Client: What is the most distinctive residue at this site?

Consultant: An arginine on a helix of the target, a Bacteroidota two-component transcriptional regulatory protein. Both chains of the antibody Fv meet it.

Client: Here is the target: MQRKATDTVADSKQFEFKIGRFDLNSKLRFLKLDGGEPSKLSPKENELLRLLALHENDLMPRELALTKIWRDDNYFTSRSMDVYIAKLRKYLKPDPNVEILNIHGEGFRLVINNK

And the starting design, numbered sequentially along each chain: VH: QVQLVQSGAEVKKPGASVKVSCKASGYTFTYYDHSWVRQAPGQGLEWMGVITINGEKVYAQKLQGRVTMTTDTSTSTAYMELRSLRSDDTAVYYCARILETWMDVWGQGTTVTVSS VL: DIQMTQSPSSLSASVGDRVTITCRASEDVSIMVSWYQQKPGKAPKLLIYAADILETGVPSRFSGSGSGTDFTLTISSLQPEDFATYYCQQFKTYDTFGQGTKLEIK

Predicted structure:
Amino acid sequence: MQRKATDTVADSKQFEFKIGRFDLNSKLRFLKLDGGEPSKLSPKENELLRLLALHENDLMPRELALTKIWRDDNYFTSRSMDVYIAKLRKYLKPDPNVEILNIHGEGFRLVINNK
Amino acid sequence: QVQLVQSGAEVKKPGASVKVSCKASGYTFTYYDHSWVRQAPGQGLEWMGVITINGEKVYAQKLQGRVTMTTDTSTSTAYMELRSLRSDDTAVYYCARILETWMDVWGQGTTVTVSS
Amino acid sequence: DIQMTQSPSSLSASVGDRVTITCRASEDVSIMVSWYQQKPGKAPKLLIYAADILETGVPSRFSGSGSGTDFTLTISSLQPEDFATYYCQQFKTYDTFGQGTKLEIK
Repeated sequence: MQRKATDTVADSKQFEFKIGRFDLNSKLRFLKLDGGEPSKLSPKENELLRLLALHENDLMPRELALTKIWRDDNYFTSRSMDVYIAKLRKYLKPDPNVEILNIHGEGFRLVINNK
Repeated sequence: QVQLVQSGAEVKKPGASVKVSCKASGYTFTYYDHSWVRQAPGQGLEWMGVITINGEKVYAQKLQGRVTMTTDTSTSTAYMELRSLRSDDTAVYYCARILETWMDVWGQGTTVTVSS
Repeated sequence: DIQMTQSPSSLSASVGDRVTITCRASEDVSIMVSWYQQKPGKAPKLLIYAADILETGVPSRFSGSGSGTDFTLTISSLQPEDFATYYCQQFKTYDTFGQGTKLEIK
């Protein structure tokens, strides 16, 4: 299954993002809540959150993330990605308007409900 | 409520096959991968493999060629068949639901005894 | 195969004790480790996933830590219901479990 429309988004030069109450600086791997003290993300946490933010409210295809970040697309790299999704959900929990949805069999969607 | 209910205990002779069923309820079966783990008497846990929502099957290398994992989505049931049974295949066999990557819900276990 | 070696193999402790169980992987498994509790005659129960995230409904006295090759499960104040066998599991590739740590009443 291929998502060619999202390959161009993955090549973006955007490295700073507003994610609800969070600010991501993906060059420094810093995540701040409400302008507070930054938390340092691991390399894979950072790359994955950046890719989700680039696809904000749209599908981030599983294959794209695995190819770009893990350099290999197989069952076990897919499980590794799901571990990092769990870590990101934990980090983002303080803002209930921010969710990472599992789109079963396809990938993930970072949803920001600022209403 | 989420649960996995497995088929009953089996006694087999060496060289036979066994097929254990695992019926899911309380969740959308096709949203989760299902894994099988066995435990020989007095021993630890041994992963056997997984069948994914897309039908991909990944088996433990030492069981490759002897194990088949299948699902029936119309009955929300996972199956594990182990062939060419040996006495060291005597174990309790568990099915488990994979929530993304970890086994969050387990069946009650199925005892398979292989003896001559 | 990635081997997971648990220490200790068994442990005697009293209610209220702080208990630490370690698990060493034969190669780097990043944070792809889970911890399970198993009581006699019962299926395993997930405690910790992604090395340090507590499963829903698991008491906060349980915690996990580690990355790479060295992982730790800690019970901060042992309770009577915590006497069980504990397993670590790597799931980076071709899942393997540690041999188990039996936690017994002293």

Consultant: That arginine is target Arg79. All structures and binding outcomes here come from computation, not measurement. Each round modifies the baseline, the best design so far.

Client: The first round makes light-chain Ser30→Leu and Ala50→Tyr. The serine hydrogen-bonds to target Tyr84; the alanine grazes Val83 and Lys87.

Consultant: Predicted binding is weaker, so the baseline stands. Leucine rests on Tyr84 and tyrosine on Val83, but the antibody shifts and heavy-chain Glu100 loses its salt bridge to target Arg89. The added bulk may displace it.

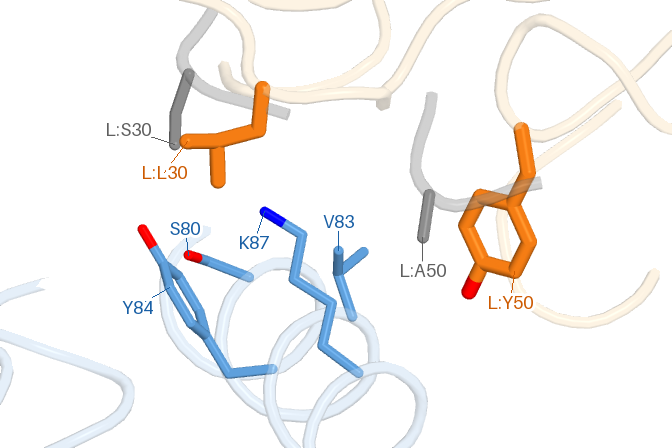
Light-chain Ser30→Leu and Ala50→Tyr near target Val83, Tyr84 and Lys87, with old side chains gray, new ones orange and target residues blue. Only one of the repeated predictions is pictured each time, with dashes for its possible hydrogen bonds; the text follows the consensus of the predictions, so the two can differ.

Client: What about heavy-chain Thr52→Glu with light-chain Phe91→Val? Threonine touches target Tyr75, and phenylalanine covers Arg79 and Val83.

Consultant: The pair is predicted to be harmless but gains nothing, and is not kept. Glutamate still meets Tyr75. Valine reaches only Arg79, while heavy-chain Thr101 picks up Val83, perhaps compensating.

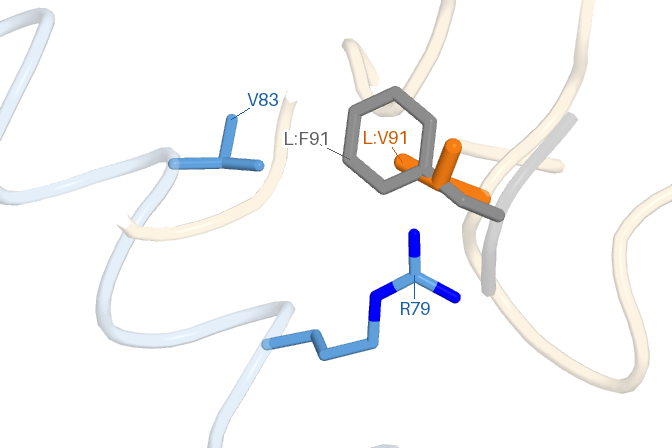
Light-chain Phe91→Val beside target Arg79 and Val83.

Client: Next come heavy-chain Thr101→Ser and light-chain Ile31→Gln. Threonine hydrogen-bonds to target Arg79 and touches Asp82; isoleucine lies against Val83, Tyr84 and Lys87.

Consultant: This ranks higher and becomes the baseline. Serine keeps a backbone hydrogen bond to Arg79 and adds a bond to Asp82, while glutamine bonds to Lys87. Polar partners plausibly suit these charged residues, though neither substitution is isolated.

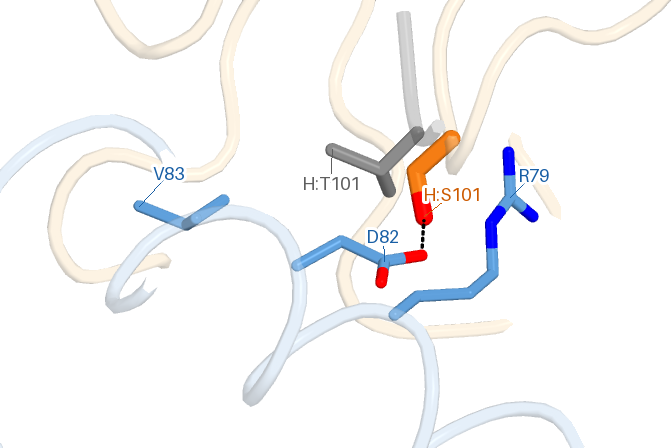
Heavy-chain Thr101→Ser with target Arg79, Asp82 and Val83.

Client: And heavy-chain Asp33→Glu with Ser101→Ile? The aspartate skims target Tyr75, and the serine holds those two bonds.

Consultant: They are predicted to be harmful and are dropped. Glutamate bonds to Tyr75, but isoleucine makes neither of serine's bonds, and heavy-chain Trp102 loses target Asp82 and Ala86. A branched hydrocarbon probably fits this polar spot poorly.

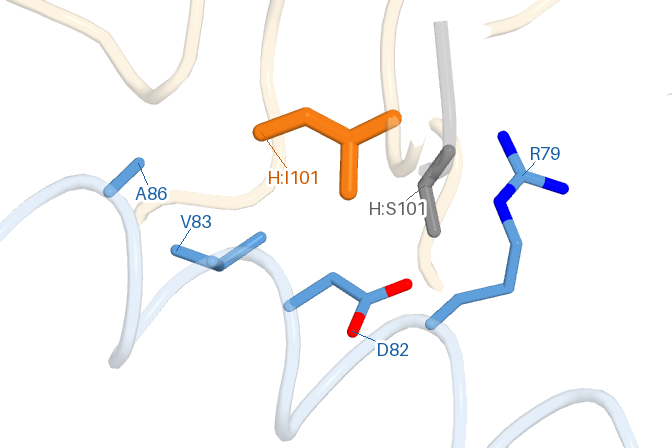
Heavy-chain Ser101→Ile amid target Arg79, Asp82, Val83 and Ala86.

Client: Then heavy-chain Glu100→Ile and light-chain Lys92→Tyr. Glutamate pairs with target Arg89, hydrogen-bonds to Asn102, and touches Phe108 and the like-charged Asp82. Lysine brushes Phe76.

Consultant: Predicted binding is far weaker, and both are discarded. Isoleucine retains only Asp82, and tyrosine hardly engages Phe76. The lost salt bridge and hydrogen bond likely outweigh any relief from charge repulsion.

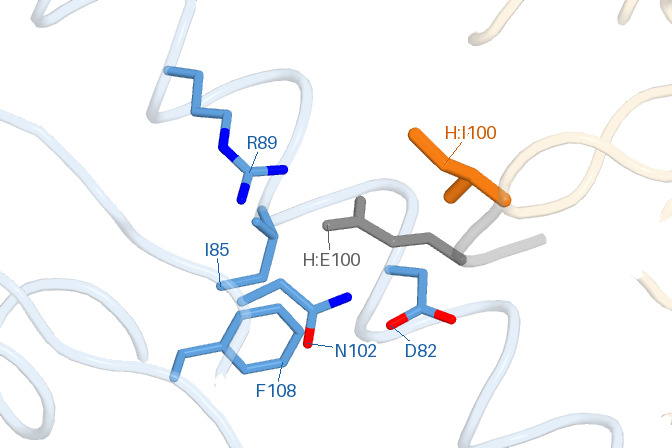
Heavy-chain Glu100→Ile facing target Asp82, Arg89, Asn102 and Phe108.

Client: How do heavy-chain Ile53→Leu and Asn54→Lys fare? Isoleucine touches target Gly105; asparagine has no lasting contact.

Consultant: Together they are predicted to strengthen binding, and both carry forward. Leucine stays against Gly105, and lysine hydrogen-bonds to that glycine's backbone. Its longer reach may help secure this target loop.

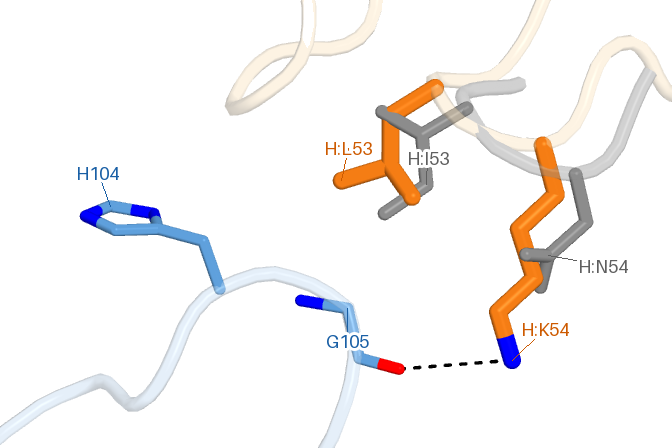
Heavy-chain Ile53→Leu and Asn54→Lys by target His104 and Gly105.

Client: Now heavy-chain Glu56→Leu and Ser101→Asn. Glutamate grazes target Tyr75; serine touches Arg79 and bonds to Asp82.

Consultant: That design ranks much lower and is set aside. Leucine remains marginal. Asparagine bonds to Arg79 instead of Asp82, and heavy-chain Trp102 loses Asp82 too. Polarity alone seems insufficient here; a small hydroxyl may fit best.

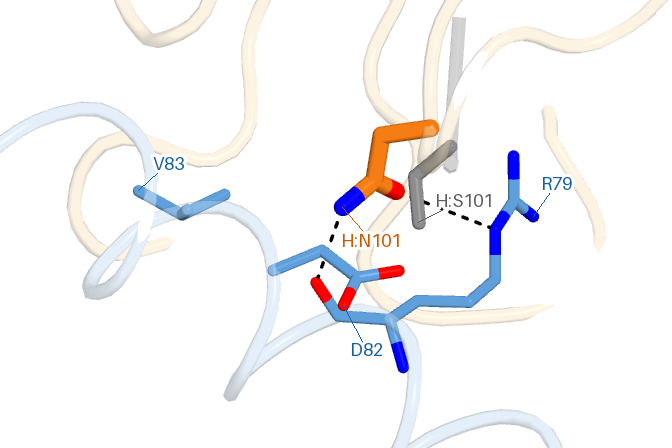
Heavy-chain Ser101→Asn near target Arg79, Asp82 and Val83.

Client: Consider heavy-chain Tyr31→Trp with light-chain Tyr49→Pro. The first tyrosine lies against target His104 and bonds to it through the backbone. The second, in the framework, skims Ala86.

Consultant: The combination is predicted to weaken binding and is not adopted. Tryptophan preserves both His104 contacts. Proline makes no stable contact, and light-chain Asp52 loses its salt bridges to target Lys87 and Lys90, possibly because proline distorts the adjoining loop.

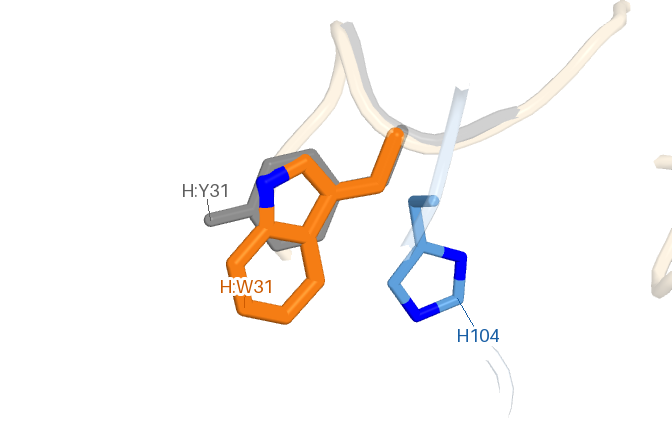
Heavy-chain Tyr31→Trp against target His104.

Client: What of light-chain Asp52→Ala and Tyr94→Asn? Aspartate bridges those two lysines, and tyrosine rests on target Phe76.

Consultant: The result ranks lower, leaving the baseline in place. Alanine only brushes Lys90, and asparagine lets go of Phe76. Either the lost charge pairing or the lost aromatic contact could be responsible.

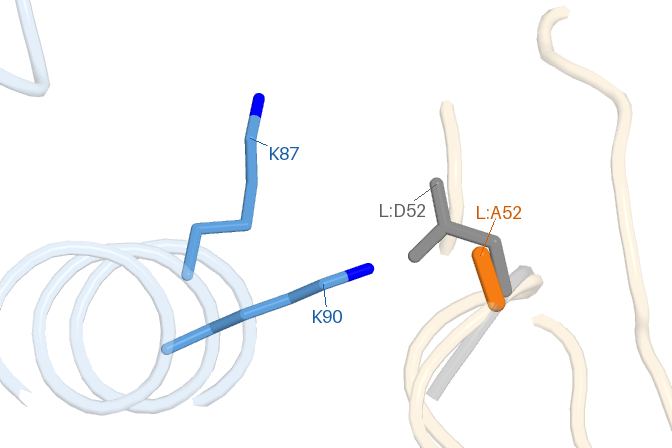
Light-chain Asp52→Ala opposite target Lys87 and Lys90.

Client: And light-chain Tyr49→Asp with Asp95→Gly? Tyrosine grazes target Ala86, while aspartate forms a salt bridge with Arg79.

Consultant: These are predicted to be harmful and go no further. Neither new residue holds the target. Heavy-chain Asp33 pairs with Arg79 instead, but heavy-chain Ser101 and light-chain Phe91 stop nestling against it, so the substitute bridge appears inadequate.

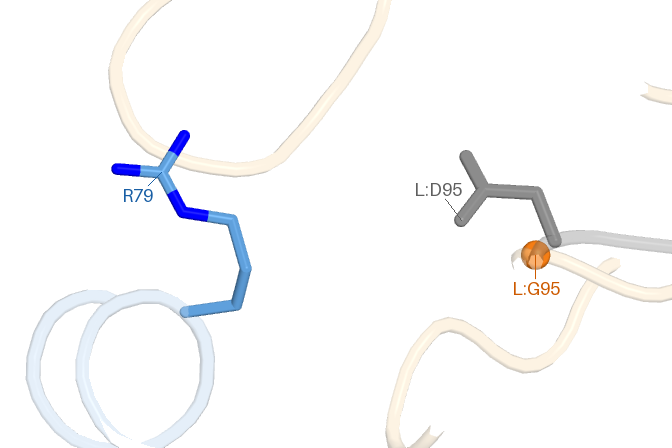
Light-chain Asp95→Gly beside target Arg79.

Client: Take heavy-chain Lys54→Tyr and Glu100→His. Lysine bonds to target Gly105; glutamate engages Arg89, Asn102, Asp82 and Phe108.

Consultant: Predicted binding is much weaker, so neither stays. Tyrosine keeps the Gly105 bond. Histidine touches Asp82 and Asn102 without a salt bridge or hydrogen bond, again suggesting that this position needs its carboxylate.

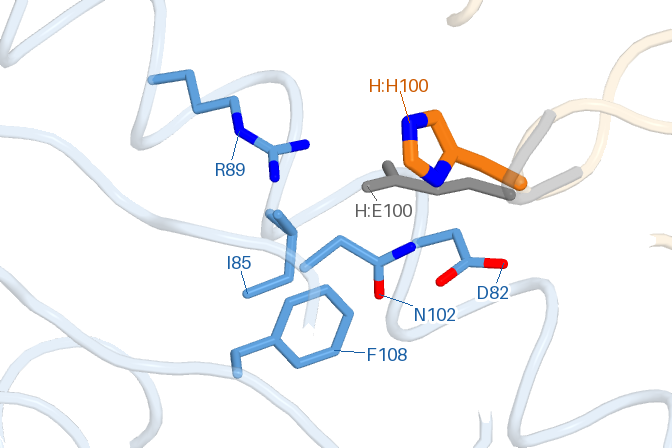
Heavy-chain Glu100→His among target Asp82, Arg89, Asn102 and Phe108.

Client: Heavy-chain Tyr31→Trp returns, with light-chain Tyr49→Leu. The tyrosines contact target His104 and, faintly, Ala86, respectively.

Consultant: The design ranks about level, and the baseline holds. Both replacements reproduce the old contacts, and the salt bridges of light-chain Asp52 survive. That points to proline as the earlier problem.

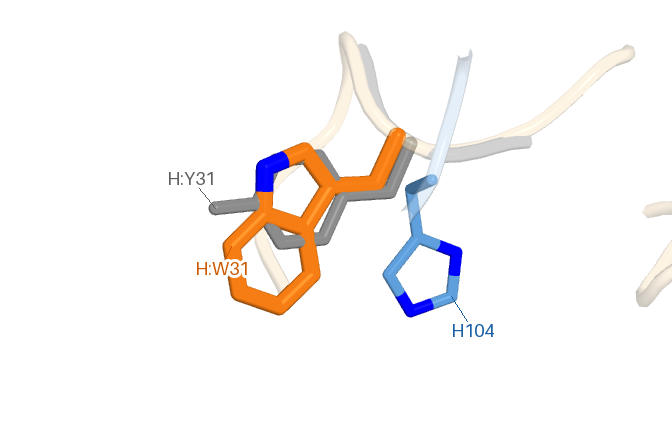
Heavy-chain Tyr31→Trp next to target His104.

Client: What happens with light-chain Tyr49→Trp and Asp52→Trp? Tyrosine skims target Ala86; aspartate pairs with Lys87 and Lys90.

Consultant: They are predicted to weaken binding and are left behind. The rings settle on Ala86 and Lys90, but both salt bridges vanish and heavy-chain Trp102 loses Asp82 and Ala86. Aromatic bulk seems a poor replacement for charge.

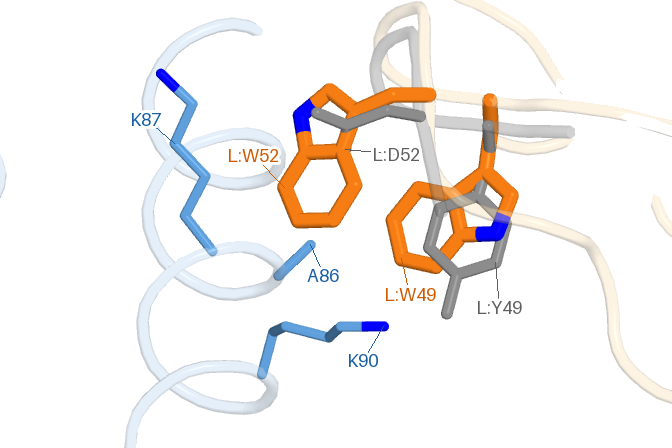
Light-chain Tyr49→Trp and Asp52→Trp near target Ala86, Lys87 and Lys90.

Client: Then heavy-chain Asp33→Asn and light-chain Met32→Gln. Aspartate grazes target Tyr75, and methionine lies along Arg79 and Ser80.

Consultant: This pair is predicted to be helpful and joins the baseline. Asparagine stays peripheral, glutamine touches Ser80 and Val83, and light-chain Phe91 gains a backbone hydrogen bond to Arg79. The arginine may be better seated, though the credit cannot be divided.

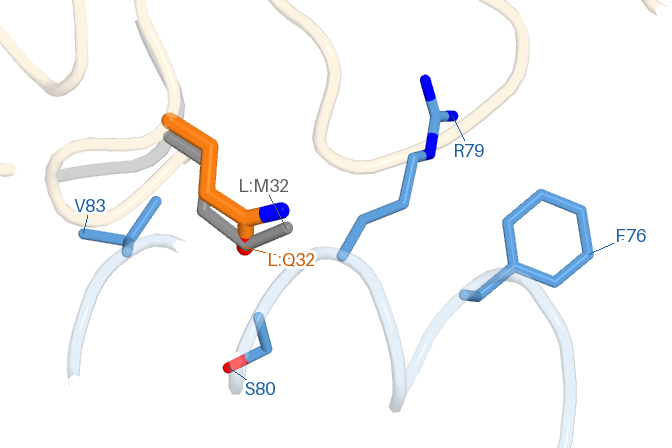
Light-chain Met32→Gln with target Phe76, Arg79, Ser80 and Val83.

Client: And light-chain Tyr49→Asn with Ala50→Ile? Tyrosine brushes target Ala86; alanine touches Val83 and bonds to Lys87 through its backbone.

Consultant: The variant ranks far lower and is dropped. Asparagine loses touch, while isoleucine meets Val83 and Ala86 without the Lys87 bond. Heavy-chain contacts also rearrange, with Tyr31 losing its bond to target His104. As with tyrosine earlier, position 50 may lack room.

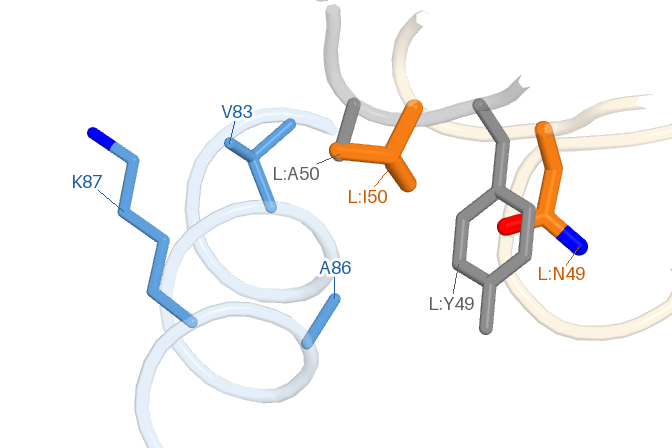
Light-chain Ala50→Ile and Tyr49→Asn by target Val83, Ala86 and Lys87.

Client: Which design is best overall?

Consultant: The one with heavy-chain Asn33, Leu53, Lys54 and Ser101 and light-chain Gln31 and Gln32. Its predicted binding is far stronger than at the start, with a confidently modelled interface: VH: QVQLVQSGAEVKKPGASVKVSCKASGYTFTYYNHSWVRQAPGQGLEWMGVITLKGEKVYAQKLQGRVTMTTDTSTSTAYMELRSLRSDDTAVYYCARILESWMDVWGQGTTVTVSS VL: DIQMTQSPSSLSASVGDRVTITCRASEDVSQQVSWYQQKPGKAPKLLIYAADILETGVPSRFSGSGSGTDFTLTISSLQPEDFATYYCQQFKTYDTFGQGTKLEIK

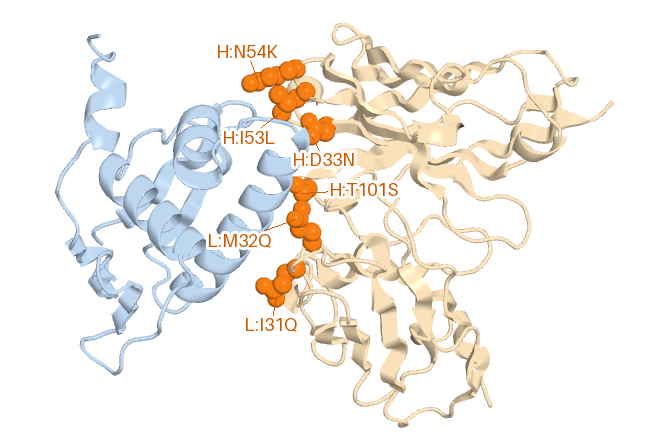
The final complex, target pale blue and binder pale orange, with side chains that differ from the start as orange spheres.

Client: So what does this target want?

Consultant: The predictions favor acids facing its basic residues: heavy-chain Glu100 for target Arg89, light-chain Asp95 for Arg79, and light-chain Asp52 for Lys87 and Lys90. They favor a small hydroxyl at heavy-chain 101 for target Asp82, and accommodate glutamines at light-chain 31 and 32 along the helix.

Rings cover the edges, with heavy-chain 31 on target His104 and light-chain 94 on Phe76, while heavy-chain Trp102 lies across Asp82 and Ala86. The predictions argue against removing those acids, enlarging light-chain 50 or heavy-chain 101, or placing proline at light-chain 49. Since substitutions come in pairs, each single-position preference remains an inference.